# Fitting a minibinder to a cadherin strand

An exposed β-strand poses a double chemical problem: its backbone needs hydrogen-bond partners, while the polar and greasy side chains around it need compatible neighbours. Here the strand belongs to a cadherin domain of human protocadherin alpha-12. All structures and binding effects below are computed predictions, not measurements.

Target: REREQKVPVSESAPLDSHFPLEGASDADIGVNSLLTYALSLNENFELKIKTKKDKSILPELVLRKLLDREQTPKLNLLLMVIDGGKPELTGSVQIQITVLDVNDNGPAF

Starting binder: SEEEEEDDGKKIKIRIFDPEELEEILGPEAAEKAKEFQVIIVKVGDDDDFEEEIRKKARKIQEKFREFFEEYMEEKEKEEKKKKS

Backbone model:
């Protein structure tokens, strides 16, 4: 009923970075489907909707203002998804943005 | 602002509604609450069905906005209480 997605984001992430919201992906869009997405306003992220080849809809967060871990180490966003045809897909997703220290803690390999 | 994406033989229309458009479709109460959100409506199919489908679903959209808005405000209130010493 309530869904939550954690999105770790490096504080050094560049502008226009894309962060897929898997928990809000709708894989089954019927003919003449109507979906409403509403993301709570915030200073850093813009909501974008990407379509995939299998006709699924993937909402994404796009970074538009650089993150500041000192001011906002965690950012909580609410994404509402309203499906006019499939009410079981209507719901909300709590998006917890965790701002990570710069990935300068050494190479992954 | 409006964005169109074409995929296969059916067009997927992505429309971002500004506050004035939301007020006409959802009514002033829901439109005021929607100002706290970035709203994108996605339609698969012809444009002729788009506006009629939204109007037909407007009451459900309004009710869901109200329900989710109250949930959002409750979580904000909880976060504020945790910050108060």
């Amino acid at each position: 009923r309530e869904r939550e997605q954690k999105v770790p984001v490096s504080e050094s992430a560049p502008l226009d970075s894309h962060f897929p919201l898997e928990g809000a992906s709708d894989a089954d869009i019927g003919v003449n489907s109507l979906l409403t997405y509403a993301l709570s306003l915030n200073e850093n992220f813009e909501l974008k909707i990407k379509t995939k080849k299998d006709k699924s809809i993937l909402p994404e967060l796009v970074l538009r203002k650089l993150l500041d871990r000192e001011q906002t180490p965690k950012l909580n966003l609410l994404l509402m998804v309203i499906d006019g045809g499939k009410p079981e897909l209507t719901g909300s997703v709590q998006i917890q943005i965790t701002v990570l220290d710069v990935n300068d803690n050494g190479p992954a390999f | 602002s409006e964005e169109e994406e074409e995929d296969d033989g059916k067009k997927i229309k992505i429309r971002i509604f500004d506050p004035e458009e939301l007020e006409e479709i959802l009514g002033p109460e829901a439109a005021e609450k929607a100002k706290e959100f970035q709203v994108i409506i996605v339609k698969v199919g012809d444009d002729d069905d788009f506006e009629e489908e939204i109007r037909k679903k407007a009451r459900k959209i309004q009710e869901k906005f109200r329900e989710f808005f109250e949930e959002y405000m409750e979580e904000k209130e909880k976060e504020e209480k945790k910050k108060k010493s």

The binder pairs its third strand with the target and lays its third helix across the adjoining sheet. Each trial modifies the template, meaning the best design so far.

## 1. I40V

Binder Ile40, in the third strand, pairs with the backbone of target Tyr37 and touches Leu47 and Ile49. What does shortening it do?

Prediction: Predicted affinity is about the same, so the template stays. Valine keeps these contacts, suggesting the extra carbon is dispensable.

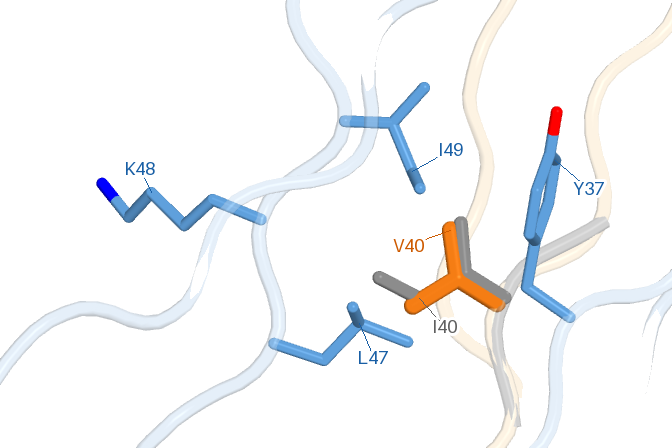
I40V beside target Tyr37, Leu47 and Ile49, with the old side chain gray, the new orange and target residues blue. Each close-up shows one of several predicted models, with close polar atoms joined by dashes; only those that persist from model to model count as bonds in the text.

## 2. K56R

Binder Lys56, in the third helix, has no steady target partner. Does arginine matter here?

Prediction: The calculation is indifferent. Arginine finds no partner either and is not kept.

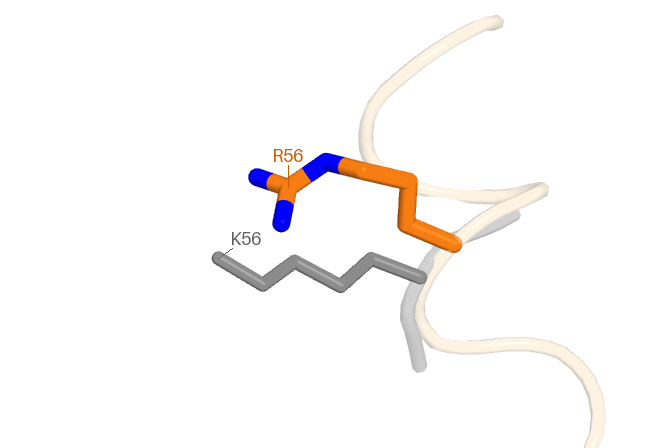
K56R, with no target residue near enough to draw.

## 3. Y72F

Binder Tyr72, in the same helix, rests on target Ser40 and Leu78. What if it loses its hydroxyl?

Prediction: Predicted affinity holds level, and tyrosine stays. Phenylalanine touches both residues, so the ring probably suffices.

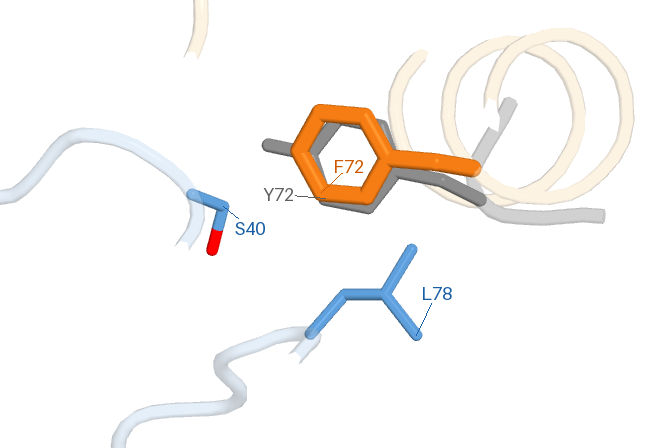
Y72F beside target Ser40 and Leu78.

## 4. F50L+E53V

In the binder's third helix, Phe50 grazes target Leu34 and Glu53 lies against it. How do two aliphatic replacements fare?

Prediction: Little changes in the calculation, and neither is kept. Each meets Leu34 much as its predecessor does.

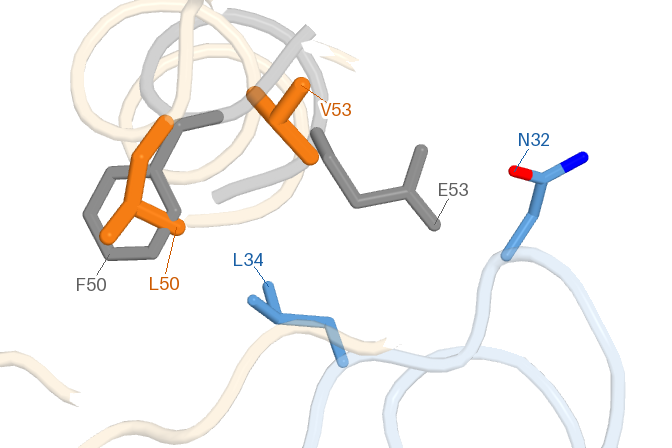
F50L+E53V near target Asn32 and Leu34.

## 5. E36W+I41R+F68D+E71N

Binder Glu36, in the second helix, bonds to the backbone of target Leu41; strand residue Ile41 touches target Leu34 and Thr36. In the third helix, Phe68 covers target Met80 and Thr90 through Ser92, and Glu71 sits near like-charged target Glu2. What follows from replacing all four?

Prediction: The set is strongly disfavored by the calculation and dropped. No reliable bound arrangement emerges. Putting charges at two hydrophobic contacts is a plausible cause, but no substitution is isolated.

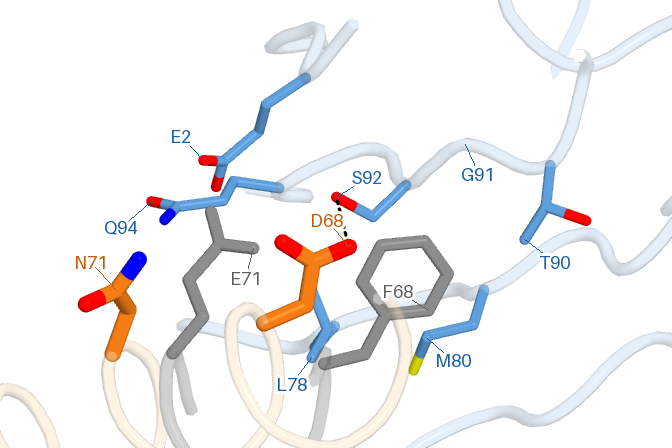
F68D+E71N with target Glu2, Met80 and Ser92.

## 6. E36N+I41M

Binder Glu36 bonds to target Leu41, and Ile41 touches target Leu34 and Thr36. What about an amide and a flexible hydrophobe?

Prediction: Predicted affinity rises, and both enter the template. Asn36 keeps the backbone bond, while Met41 rests on Thr36 alone. These contacts do not explain the gain.

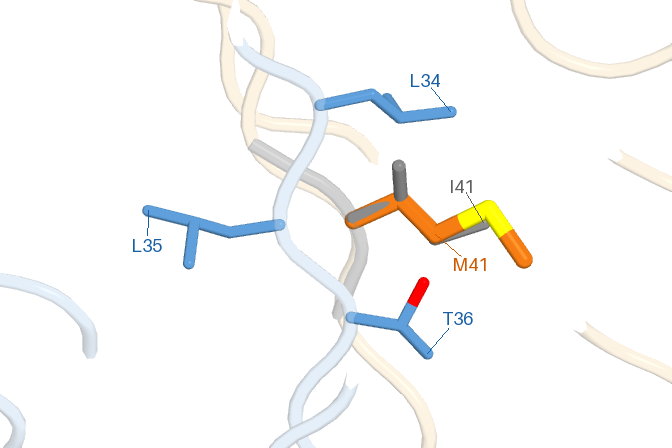
I41M beside target Leu34, Leu35 and Thr36.

## 7. N36D+F68V

Binder Asn36 bonds to target Leu41, and Phe68 now covers target Met80, Ile82 and Gly91. How do aspartate and valine compare?

Prediction: Predicted affinity is lower, so the template stands. The backbone bond survives, but Val68 reaches only Met80. Lost ring coverage may be responsible, though the new charge could contribute.

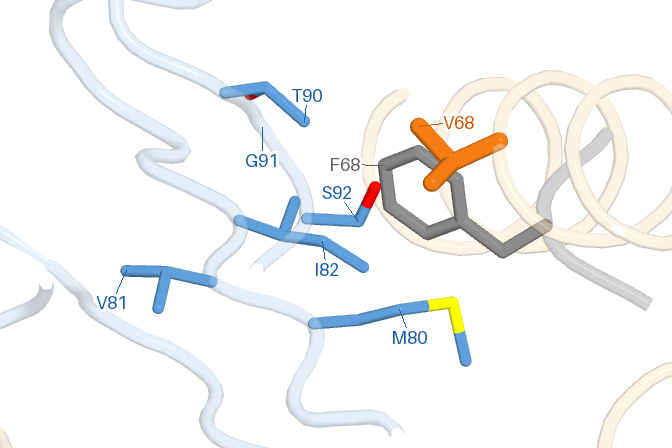
F68V near target Met80, Ile82 and Gly91.

## 8. K35L

Binder Lys35, in the second helix, just brushes target Leu41. What does leucine do there?

Prediction: There is no clear shift in predicted affinity, and lysine remains. Leucine makes equally faint contact.

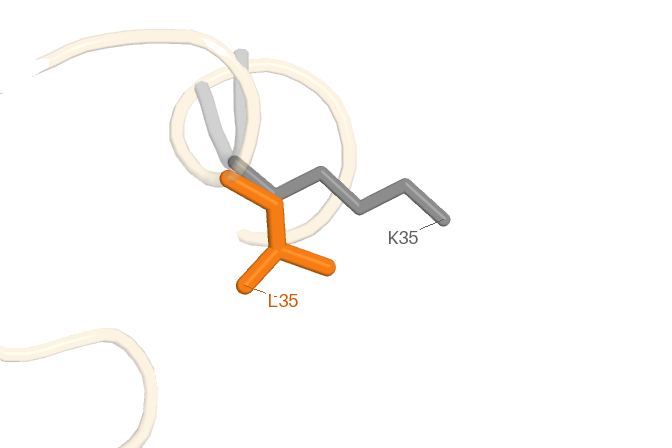
K35L, with no target residue close enough to show.

## 9. I14M+M41V+V44L+K60S

On the binder's strands, Ile14 touches target Ile49, Met41 touches target Thr36, and Val44 meets target Ile29 while bonding to the Asn32 and Ser33 backbone. Binder Lys60, in the third helix, forms a salt bridge with target Asp83. How does this combination fare?

Prediction: Predicted affinity falls, and none is retained. Val41 adds target Leu34 and Leu44 adds target Ile57, but Ser60 loses the salt bridge. That loss may outweigh the extra packing, although the effects cannot be separated.

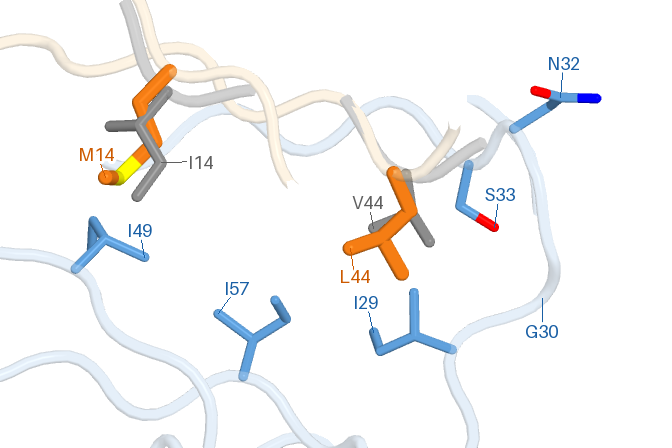
V44L+I14M with target Ile29, Ile49 and Ile57.

## 10. N36M+M41K

Binder Asn36 bonds to target Leu41, and Met41 lies on target Thr36. What happens with methionine and lysine, respectively?

Prediction: Predicted affinity decreases sharply, and the pair is discarded. Met36 keeps the backbone bond, and Lys41 even hydrogen-bonds to Thr36. Partly stripping water from lysine's charge may cost more than that bond repays.

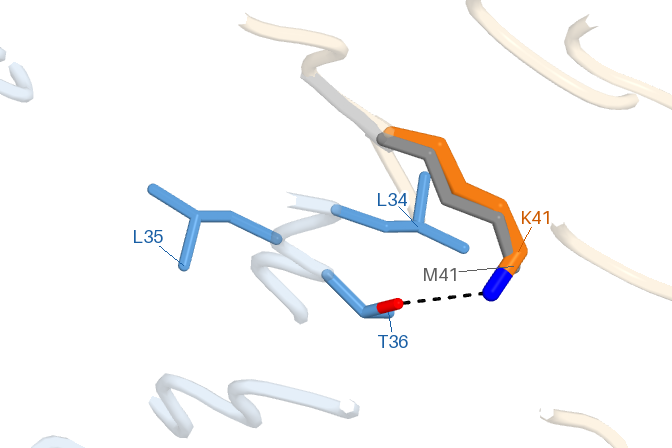
M41K beside target Leu34 and Thr36.

## 11. K43M

Binder Lys43, in the third strand, skims target Asn32, Ser33 and Leu34. Does an uncharged chain make a difference?

Prediction: Predicted affinity is essentially unchanged, as is the template. Methionine settles against Asn32 and Leu34, while binder Phe65 trades target Met80 for Thr36, with no evident net benefit.

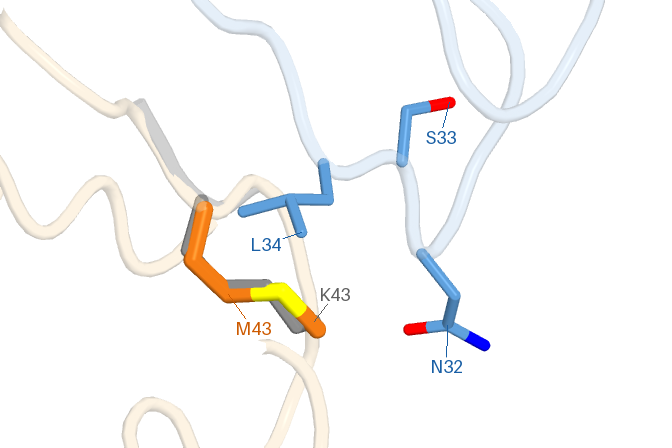
K43M with target Asn32, Ser33 and Leu34.

## 12. V42Y

Binder Val42 pairs with the backbone of target Leu35 and touches Tyr37 and Ile49. What does a large ring do at this strand position?

Prediction: Tyrosine is disfavored by the calculation, so valine stays. It adds packing with target Leu35 and Ile57, but binder Val44 loses its bond to target Ser33, and helix contacts are lost too. The bulk probably shifts the binder.

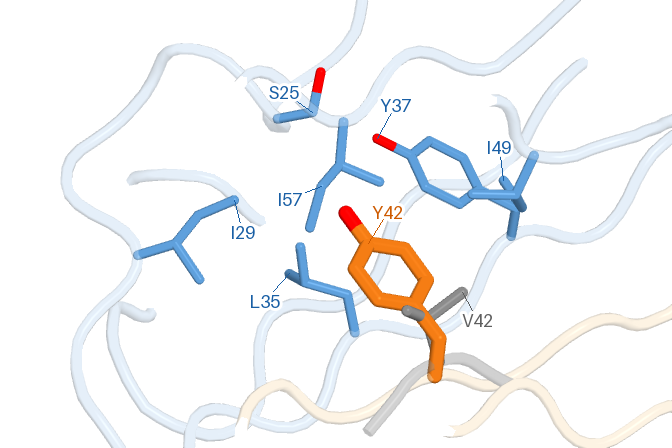
V42Y among target Leu35, Tyr37, Ile49 and Ile57.

## 13. V44P

Binder Val44, at the end of the paired stretch, touches target Ile29 and bonds to the Asn32 and Ser33 backbone. How does proline, which lacks a backbone NH, fare?

Prediction: Predicted affinity increases, and Pro44 joins the template. The backbone bonds give way to packing against target Val31, Asn32 and Ser33. Its rigid ring may fit this loop well enough to compensate.

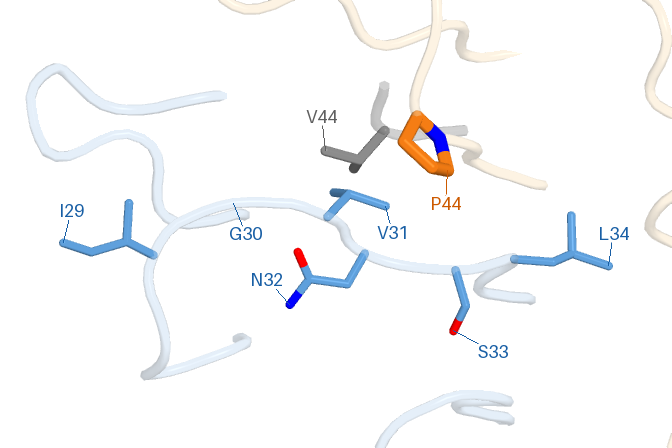
V44P beside target Val31, Asn32 and Ser33.

## 14. E5V+E23V+F65M+M73E

Binder Phe65, in the third helix, touches target Thr36 and Met80. Binder Glu5 (first strand), Glu23 (first helix) and Met73 (third helix) lack steady target partners. What comes of changing them together?

Prediction: Predicted affinity is far lower, and the template is retained. Met65 touches target Ile82 instead, while the others make little or no contact. Losing the ring is a likely cause, though effects on the fold are possible.

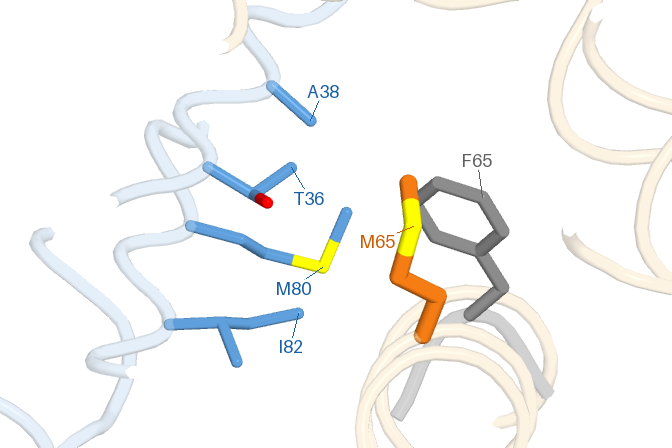
F65M with target Thr36, Met80 and Ile82.

## 15. Q38E+M41I

Binder Gln38, in the third strand, pairs with target Leu39 and hydrogen-bonds to the Phe45 and Leu47 backbone. Binder Met41 now touches target Leu34 and Thr36. What about glutamate and the original isoleucine?

Prediction: The calculation disfavors the pair, which is set aside. Ile41 keeps both contacts, but Glu38 loses the Phe45 bond and sits near target Glu46. A missing hydrogen-bond donor and charge repulsion plausibly contribute.

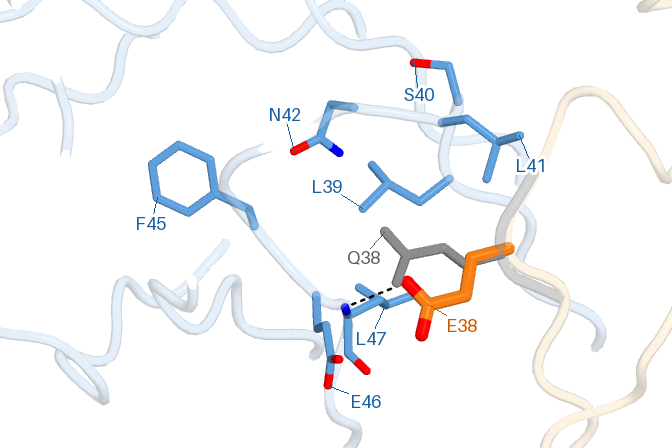
Q38E near target Phe45, Glu46 and Leu47.

## 16. N36E+F65M

Binder Asn36 bonds to target Leu41, and Phe65 rests on target Thr36 and Met80. How do glutamate and methionine fare together?

Prediction: Predicted affinity falls steeply, so neither is adopted. Glu36 preserves the backbone bond, while Met65 again moves to target Ile82. Two large losses sharing F65M point toward the ring's importance.

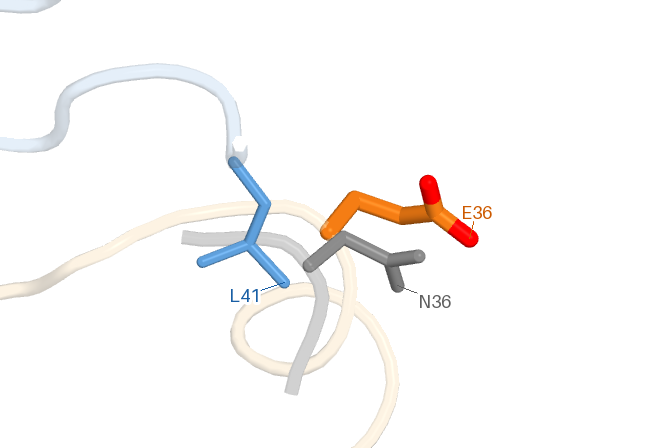
N36E beside target Leu41.

## 17. D7V+D8R+N36E+K60F

Binder Asp7, in the first strand, has no steady partner, and loop residue Asp8 grazes target Lys55. Binder Asn36 bonds to target Leu41, while Lys60 now only brushes target Ile82 and Asp83. What does this set do?

Prediction: It is favored by the calculation and becomes the template. Val7 meets target Thr51 and Ser56, and Phe60 covers target Ile82, Pro87 and Thr90. Arg8 only skims target Asp54, and Glu36 keeps the backbone bond. The new packing probably helps, but no single substitution can be credited.

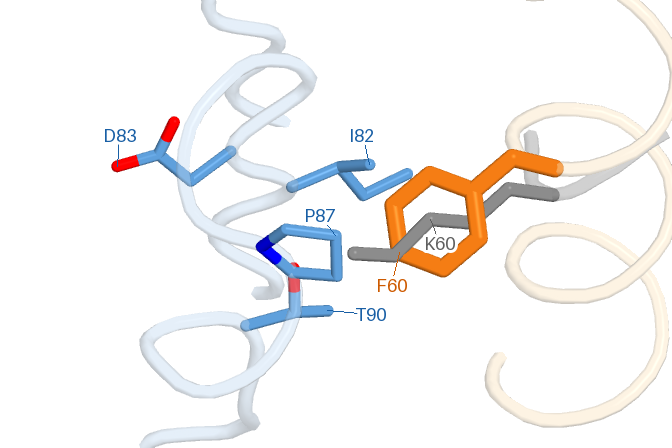
K60F with target Ile82, Pro87 and Thr90.

## 18. I16V

Binder Ile16, in the second strand, makes no lasting target contact. Does trimming it matter?

Prediction: Predicted affinity barely moves, and isoleucine stays. Valine likewise has no target partner.

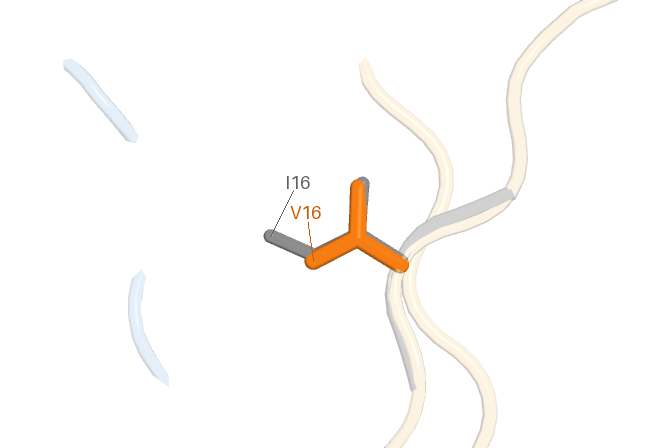
I16V, with no target residue within drawing range.

## 19. E36V+I40F

Binder Glu36 bonds to target Leu41; Ile40 pairs with target Tyr37 and touches Leu47 and Ile49. How do valine and phenylalanine compare?

Prediction: Predicted affinity decreases, leaving the template in place. Both positions keep their partners, while binder Phe60 shifts from target Pro87 to Glu88. The larger ring may nudge the binder, but the contacts give no clear explanation.

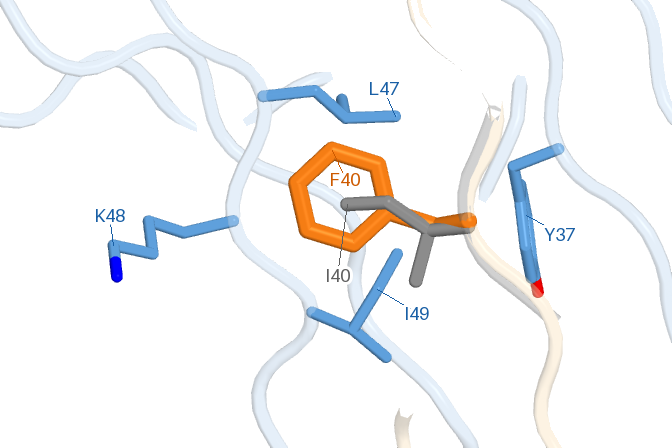
I40F beside target Tyr37, Leu47 and Ile49.

## What the target asks of a binder

The best design comes from trial 17 and carries D7V+D8R+I41M+V44P+K60F, with position 36 back to glutamate. Its predicted affinity is far higher than that of the starting binder.

Final binder: SEEEEEVRGKKIKIRIFDPEELEEILGPEAAEKAKEFQVIMVKPGDDDDFEEEIRKKARFIQEKFREFFEEYMEEKEKEEKKKKS

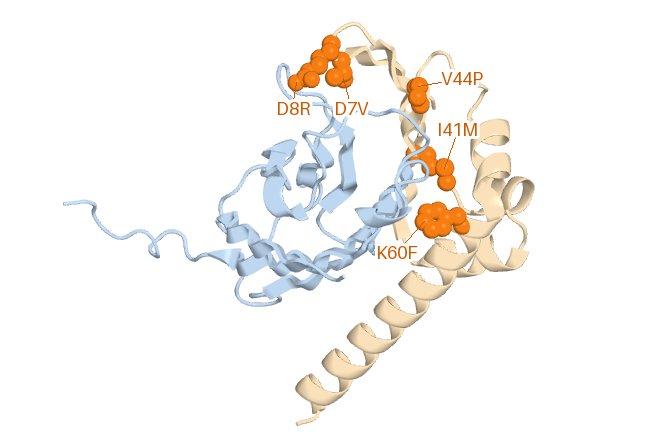
The final complex, with the target pale blue, the binder pale orange and side chains that differ from the start as orange spheres.

The predictions favor a backbone ladder from binder positions 36, 38, 40 and 42 to target Leu41, Leu39, Tyr37 and Leu35. Along it, they favor neutral glutamine at 38, compact branched side chains at 40 and 42, and proline at 44. Methionine at 41 also appears suitable, though it is tested only in combinations.

Grouped substitutions further suggest aromatic rings at binder positions 60, 65 and 68, covering the sheet around target Met80 and Ile82, and a small hydrophobe at 7. The calculations argue against bulky rings at 42 and perhaps 40, positive charge at 41, an acid near target Glu46, and removing the rings at 65 or 68.